An aspartate on a short helix stands out at this binding site: a leucine, an arginine and a proline from the starting binder all crowd around it. The target is a relaxase/mobilization nuclease domain-containing protein from Enterobacterales, and the binder is a 73-residue minibinder.

Target sequence: MIVGFSRHGTGGGSGPVGYVTDKTRPGREDSPPEVLRGSPEATRNLIDSLDFRHKYTSGVLSFAPEEKVTPEMEQYFMDRFEQVAFAGLEADQYNILWVRHTHAGHHELHFVTPRVELSTGKSLNIRPPGDAAKQAFDDLRSEINARYGLADPDDPRRVRSLSLIMS

Starting binder: QRMKLKSAVAILRVLAEQKPEAKEEYQALIDELKRTNPDGTLSEESQKKFREFNRKHRPPFTGKNYDDDDDLQ

Co-folded model of the target and the binder:
Amino acid sequence: MIVGFSRHGTGGGSGPVGYVTDKTRPGREDSPPEVLRGSPEATRNLIDSLDFRHKYTSGVLSFAPEEKVTPEMEQYFMDRFEQVAFAGLEADQYNILWVRHTHAGHHELHFVTPRVELSTGKSLNIRPPGDAAKQAFDDLRSEINARYGLADPDDPRRVRSLSLIMS
Amino acid sequence: QRMKLKSAVAILRVLAEQKPEAKEEYQALIDELKRTNPDGTLSEESQKKFREFNRKHRPPFTGKNYDDDDDLQ
């Protein structure tokens, strides 16, 4: 399993929310995106309400084609990601949208989170610059991979998939 | 360091979806904030009301947690 973050979230909410939810993109008709948590409309409207330069963070948990991902595993991965990403916050202090993709022949859990802390309306960055945040998400990836026997993220054939998504 | 009205409204709508039994109370606060902050920035009084209201209506944790949770026993 790979944890990947998309480039800067400087646009409005329709870009990231549209990308993860759009059932009409090539290859998606027979395997449409499925919302697992949150509301696309609510997340889009919240992002659009912000005056920050960076309005959202988005990314993906991506699995190898041979890896079977159950609904129970999805709940665990989303819970653990949120615990790491929003450490020290309660569920009423952040917003996140989760969407399952399977149309590319492997399992993907996409997320979009507005860069706002809900109790204050102040900017929230789940991946601030520095080694502490990087290490936290690397540790999460290693924990999940060890727990479920998932593929080595250092395999060169897997390490490059996120770069292709951002183009 | 004052919150924008449009952000406060968007936040309250998100929280109302998590707690639909309080939807009318959330809408009443939205309407009050719109009425009392016509310039689009929350006054200190309105920001205090926003925080106090959210504390009163704090939803229970809804994400699954694999620490000791009675629902998983």

Every structure and outcome here is a computer prediction, with nothing measured at the bench. Each mutant is built on the best design so far, called the reference, and compared with it. All mutations are in the binder.

## L15K

Q: Is L15K a gain or a loss for binding?

A: A predicted gain. L15, in the binder's first helix, rests against that aspartate, the target's D92. Lysine forms a salt bridge with D92, hydrogen-bonds to its backbone and also touches the target's L118. A positive side chain probably suits this acidic neighbor better than a greasy one. L15K joins the reference.

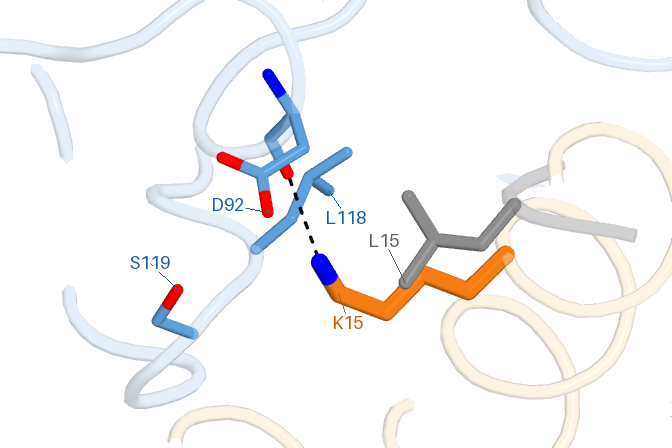
L15K with the target's D92, L118 and S119, showing the old side chain in gray, the new one in orange and target residues in blue. The close-ups each come from a single predicted structure, whose polar contacts are dashed; the text goes by what most predictions agree on, which may be fewer bonds.

## K6S/R51Q/R58D

Q: Does K6S/R51Q/R58D damage the interface?

A: Yes, predicted binding suffers badly. Serine at 6 loses the salt bridge to the target's D51, and glutamine at 51 gives up most of its contact with the target's T120. The loop aspartate at 58 hydrogen-bonds to the target's S119 but brings negative charge near D92, and the binder shifts. Both electrostatic changes look costly, though they cannot be separated here.

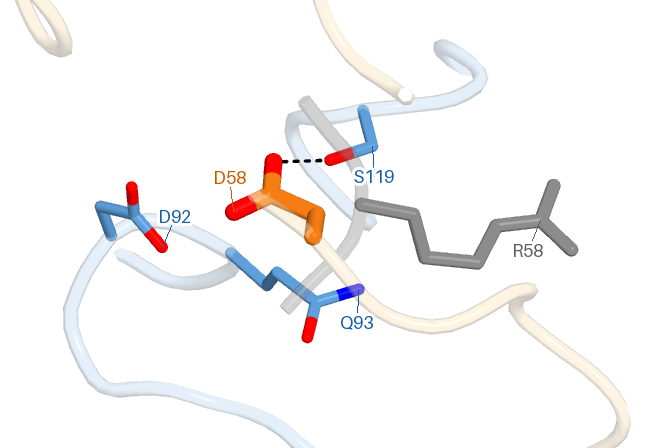
R58D with the target's D92, Q93 and S119, with the old binder overlaid on the new pose.

## S7T

Q: Suppose S7T is introduced. What happens to binding?

A: It is predicted to improve. Serine and threonine both hydrogen-bond from the first helix to the backbone of the target's S49. Elsewhere, the binder's M3 regains contact with T120 and its R58 forms a salt bridge with D92, while a few other contacts fade. The extra methyl group may subtly reseat the helix. S7T is carried forward.

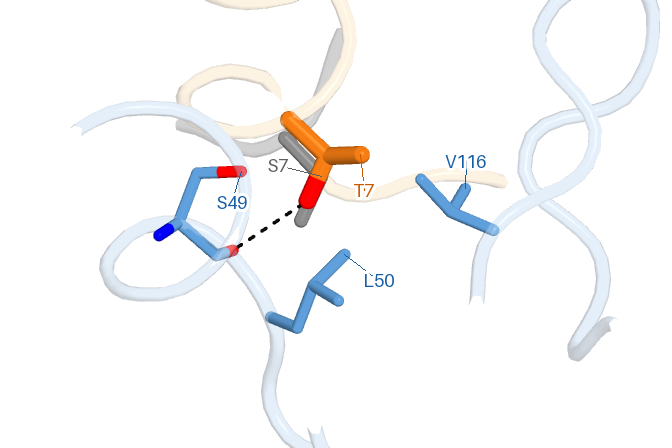
S7T with the target's S49, L50 and V116.

## N65I

Q: Does N65I make this a poorer binder?

A: No, it is modelled as about as good as before. This loop asparagine only grazes the target's Q83, and isoleucine finds no lasting partner, so little seems at stake. The reference keeps N65.

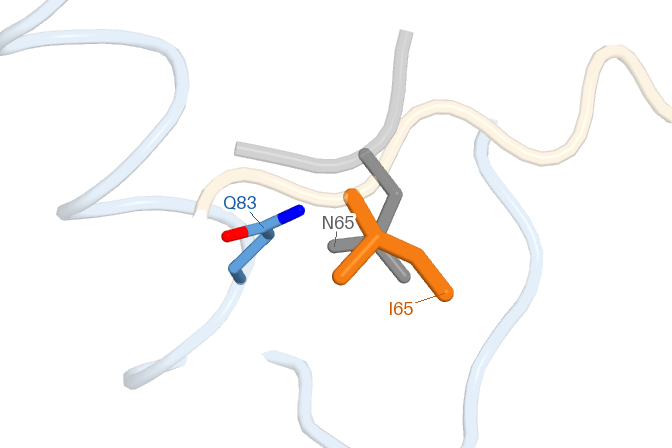
N65I with the target's Q83.

## E17R/F61I/N65Y

Q: What is the expected effect of E17R/F61I/N65Y?

A: Binding is expected to diminish. Arginine at 17 gains a salt bridge with the target's E41, but loop positions 61 and 65 lose their faint contacts. The binder's Y66 also lets go of the target's Y76 and D79. Loop disruption may outweigh the new charge pair, though no single mutation can be blamed.

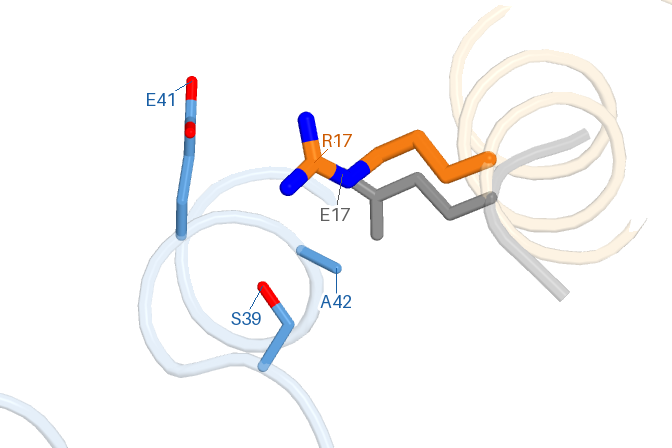
E17R with the target's S39, E41 and A42.

## M3K/T7R/Y66I

Q: How does M3K/T7R/Y66I compare with the reference in affinity?

A: It falls far short in the prediction. Lysine at 3 abandons the target's T120 and G121. Arginine at 7 trades the S49 hydrogen bond for contacts with L50, F52 and G121, while isoleucine at 66 leaves Y76, D79 and R80 for E117 and K122. The binder moves and its K6 loses the salt bridge to D51. The new contacts apparently cannot replace the old.

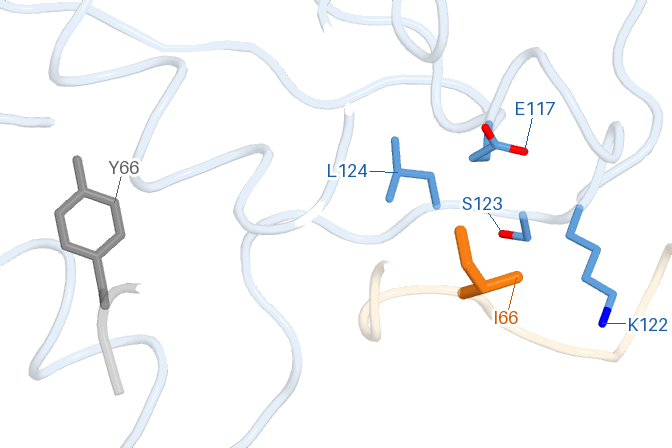
Y66I with the target's E117, K122, S123 and L124, with the old binder overlaid on the new pose.

## N54S/N65F/D69E

Q: Does N54S/N65F/D69E help or hurt?

A: It seems to hurt predicted binding. Positions 54 and 69 lose glancing contacts with the target's L118 and R147, respectively, while phenylalanine at 65 skims Q83 as asparagine did. Such small changes do not explain the loss.

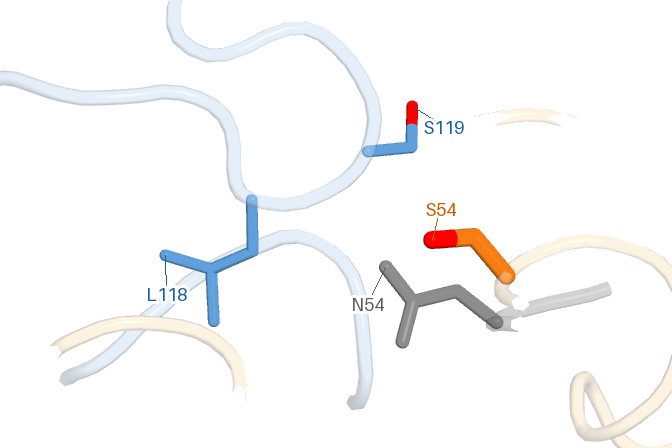
N54S with the target's L118 and S119.

## K6H

Q: Does K6H harm the interface?

A: Yes, predicted binding suffers greatly. Histidine still touches the target's S49 and hydrogen-bonds to both its backbone and D51. But lysine's salt bridge is gone, and the binder's A10 loses the target's L46. Histidine is shorter and mostly neutral, which suggests that this position needs reach and positive charge. The earlier mutant containing K6S fits that reading.

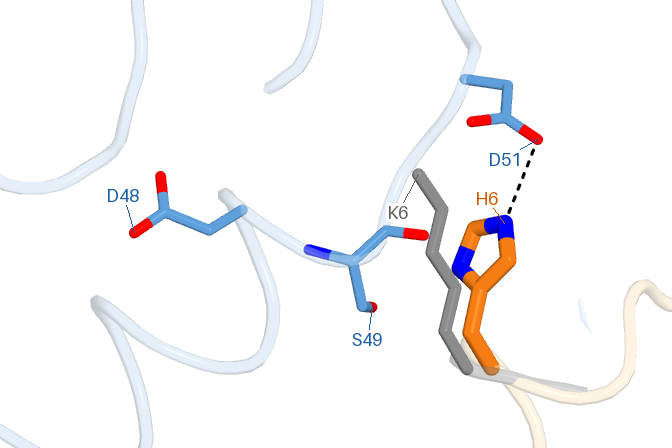
K6H with the target's D48, S49 and D51.

## A10H

Q: What happens to binding with A10H in place?

A: The model says it probably weakens. Alanine sits against the target's L46. Histidine touches N45 and S49 as well, but the binder shifts. The ring may be too bulky for this spot between helices, despite its extra contacts.

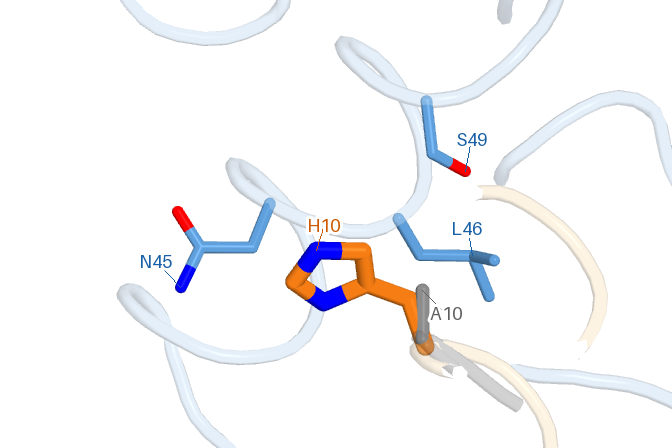
A10H with the target's N45, L46 and S49.

## V14R/N54G/D70L

Q: Is the binder poorer with V14R/N54G/D70L?

A: No, it is predicted to be better. Arginine at 14 keeps valine's contacts with the target's A42 and L46, reaches L118, and hydrogen-bonds to N95 and the backbone of Y94. Its long stem can pack while its tip satisfies polar groups. Positions 54 and 70 shed marginal contacts, and the binder's K15 loses its hydrogen bond to the D92 backbone. V14R is the likeliest contributor, but it is not tested alone. All three mutations enter the reference.

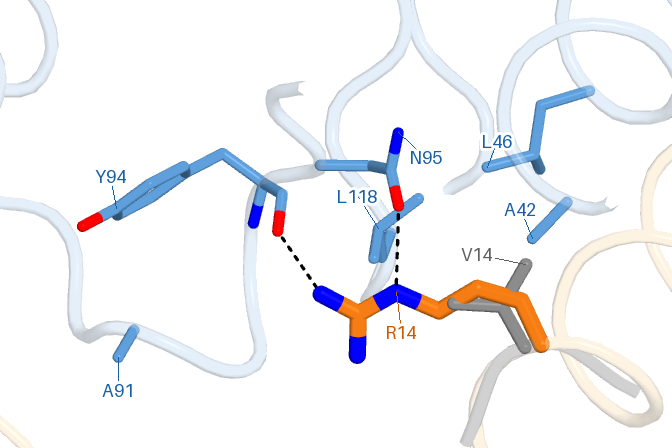
V14R with the target's A42, L46, A91, Y94, N95 and L118.

## K19H/T62A/K64F

Q: What should we expect from K19H/T62A/K64F?

A: Weaker predicted binding. Position 19 stays off the target, alanine at 62 just brushes the target's E90, and position 64 loses its backbone hydrogen bond to Q83. The binder's R58 and Y66 also lose some contacts, so the cost may be spread along the loop.

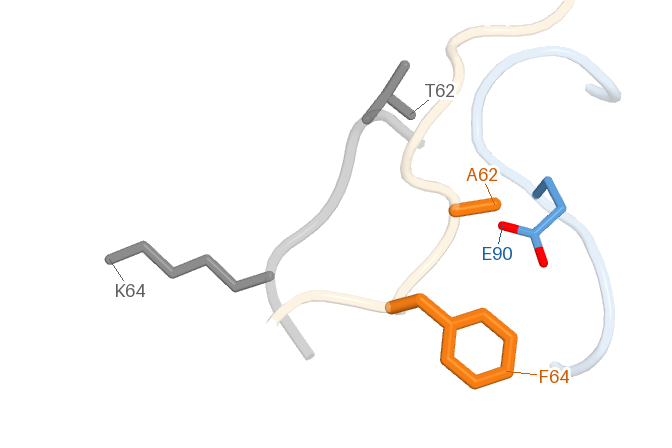
K64F and T62A with the target's E90, with the old binder overlaid on the new pose.

## K64Q

Q: How does the affinity of K64Q compare with the reference?

A: The predictions match closely. The pose changes, and position 64 trades its bond to the target's Q83 for light contact with L89 and E90. The binder's Y66 releases Y76 and D79 at no evident cost, so those losses alone are unlikely to explain the earlier setbacks. The reference keeps K64.

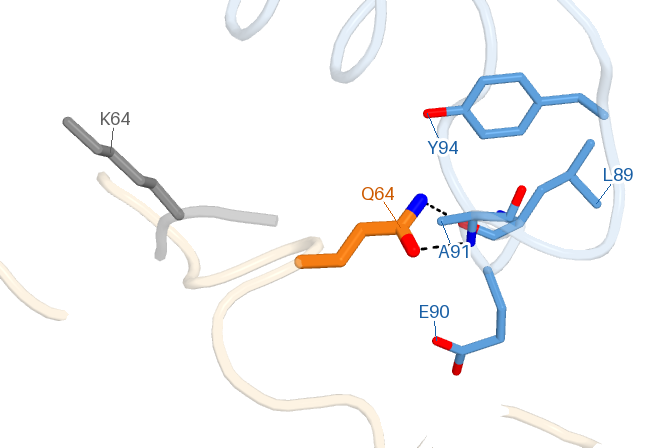
K64Q with the target's L89, E90, A91 and Y94, with the old binder overlaid on the new pose.

## F50L

Q: Is F50L a gain or a loss?

A: A large predicted loss. F50, in the binder's third helix, lies against the target's S119, and leucine fails to hold that contact. The binder's R14 also loses L46 and its hydrogen bonds to Y94 and N95. The aromatic ring may brace the neighboring interface as well as touching the target itself.

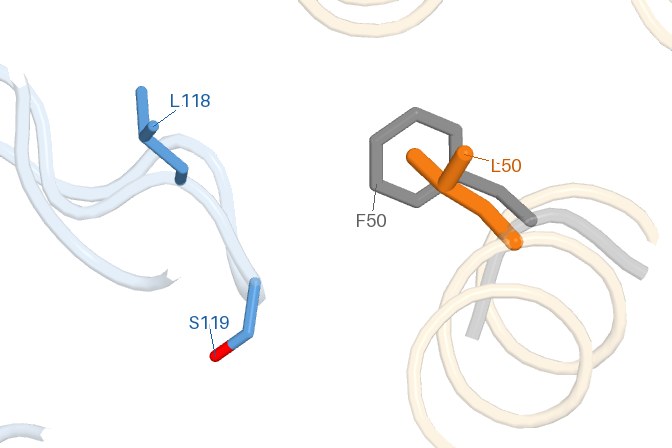
F50L with the target's L118 and S119.

## G54N/R58G/L70D

Q: Does G54N/R58G/L70D damage the interface?

A: Yes, binding is predicted to suffer. Restoring N54 brings only faint contact with the target's L118 and S119, and restoring D70 brings none. Glycine at 58 removes the salt bridge and most of the packing with D92, and the binder shifts. Losing the arginine is the most plausible cause, though it is not isolated.

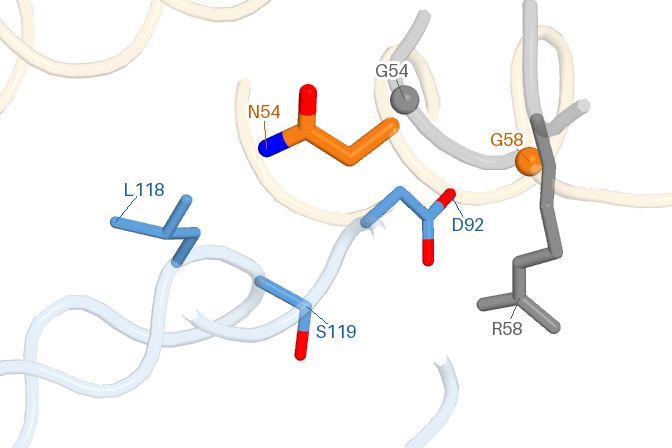
R58G and G54N with the target's D92, L118 and S119.

## L70D/D71Y/L72I

Q: Suppose we make L70D/D71Y/L72I. What happens?

A: Probably little change in modelled binding. None of the original residues, all in the last helix, holds the target. Tyrosine at 71 now leans against the target's R147, aspartate at 70 grazes it, and isoleucine at 72 stays free. This edge seems to offer little, and the reference stands.

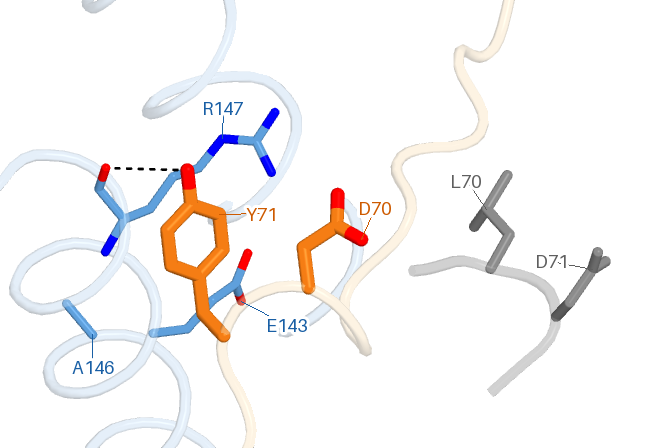
L70D and D71Y with the target's E143, A146 and R147, with the old binder overlaid on the new pose.

## Q73E

Q: Does Q73E make a poorer binder?

A: No, predicted binding is about the same. Neither residue at the chain's end engages the target. The bond from the binder's K64 to the target's Q83 disappears, again without evident cost. The reference keeps Q73.

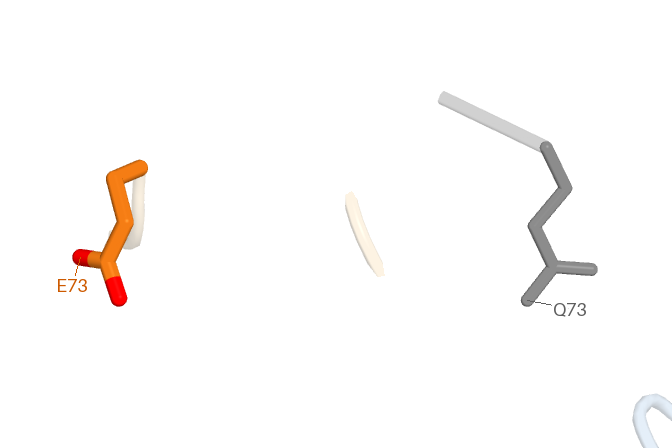
Q73E, with the old binder overlaid on the new pose and no target residue near enough to draw.

## I11L/E17L/F50W

Q: What is the expected effect of I11L/E17L/F50W?

A: Binding is expected to diminish sharply. In the reference, I11 touches the target's L118, E17 hydrogen-bonds to S39, and F50 meets S119. The mutant cannot be placed reliably, so its contacts are unknown. Reshaping two packing residues beside the same target loop may be too much.

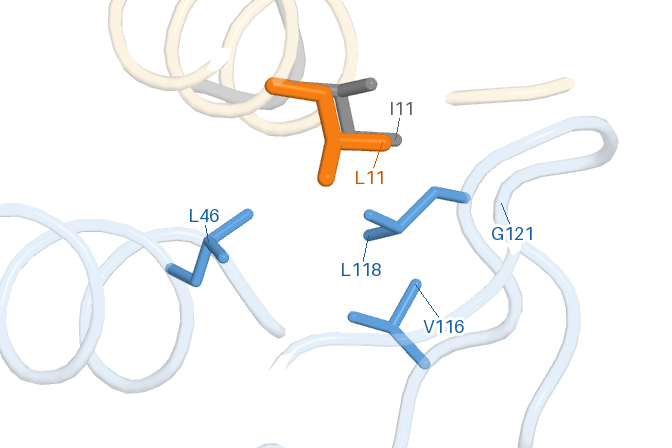
I11L with the target's L46, V116, L118 and G121, with the mutant overlaid on the earlier design's pose.

## What the target wants

The best design carries S7T/V14R/L15K/N54G/D70L. It is predicted to bind far better than the start, with a confidently modelled interface.

Final binder: QRMKLKTAVAILRRKAEQKPEAKEEYQALIDELKRTNPDGTLSEESQKKFREFGRKHRPPFTGKNYDDDLDLQ

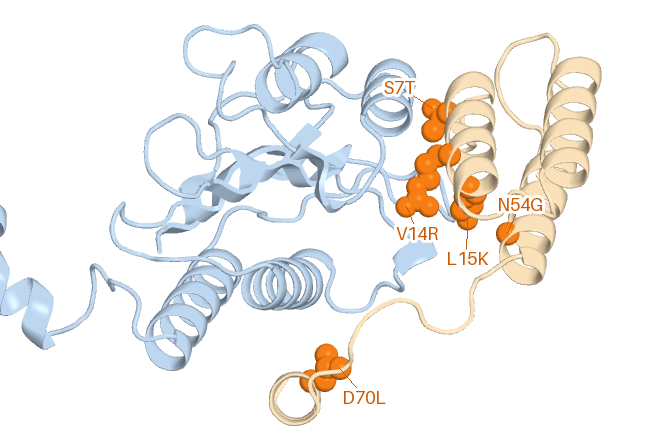
The final complex, with the target in pale blue, the binder in pale orange and side chains that differ from the start as orange spheres.

The predictions favor a first helix with lysine at 6 for the target's D51, threonine at 7 for the S49 backbone, and small alanine at 10 against L46. The best design also sets M3 against T120 and G121, I11 against L118, and R14 where it can both pack and hydrogen-bond to Y94 and N95.

Beyond that helix, they favor phenylalanine at 50 against the target's S119. Around D92 they favor positive charge: R58 supplies the final salt bridge, and lysine beats leucine at 15, although it is not among the final design's main contacts.

The changes to avoid, on these predictions, are removing the charge at 6, adding bulk at 10, shrinking the ring at 50 and, less certainly, replacing R58. Positions 64, 65 and 70 to 73 tolerate some substitutions, but extra contacts at that end bring no predicted reward.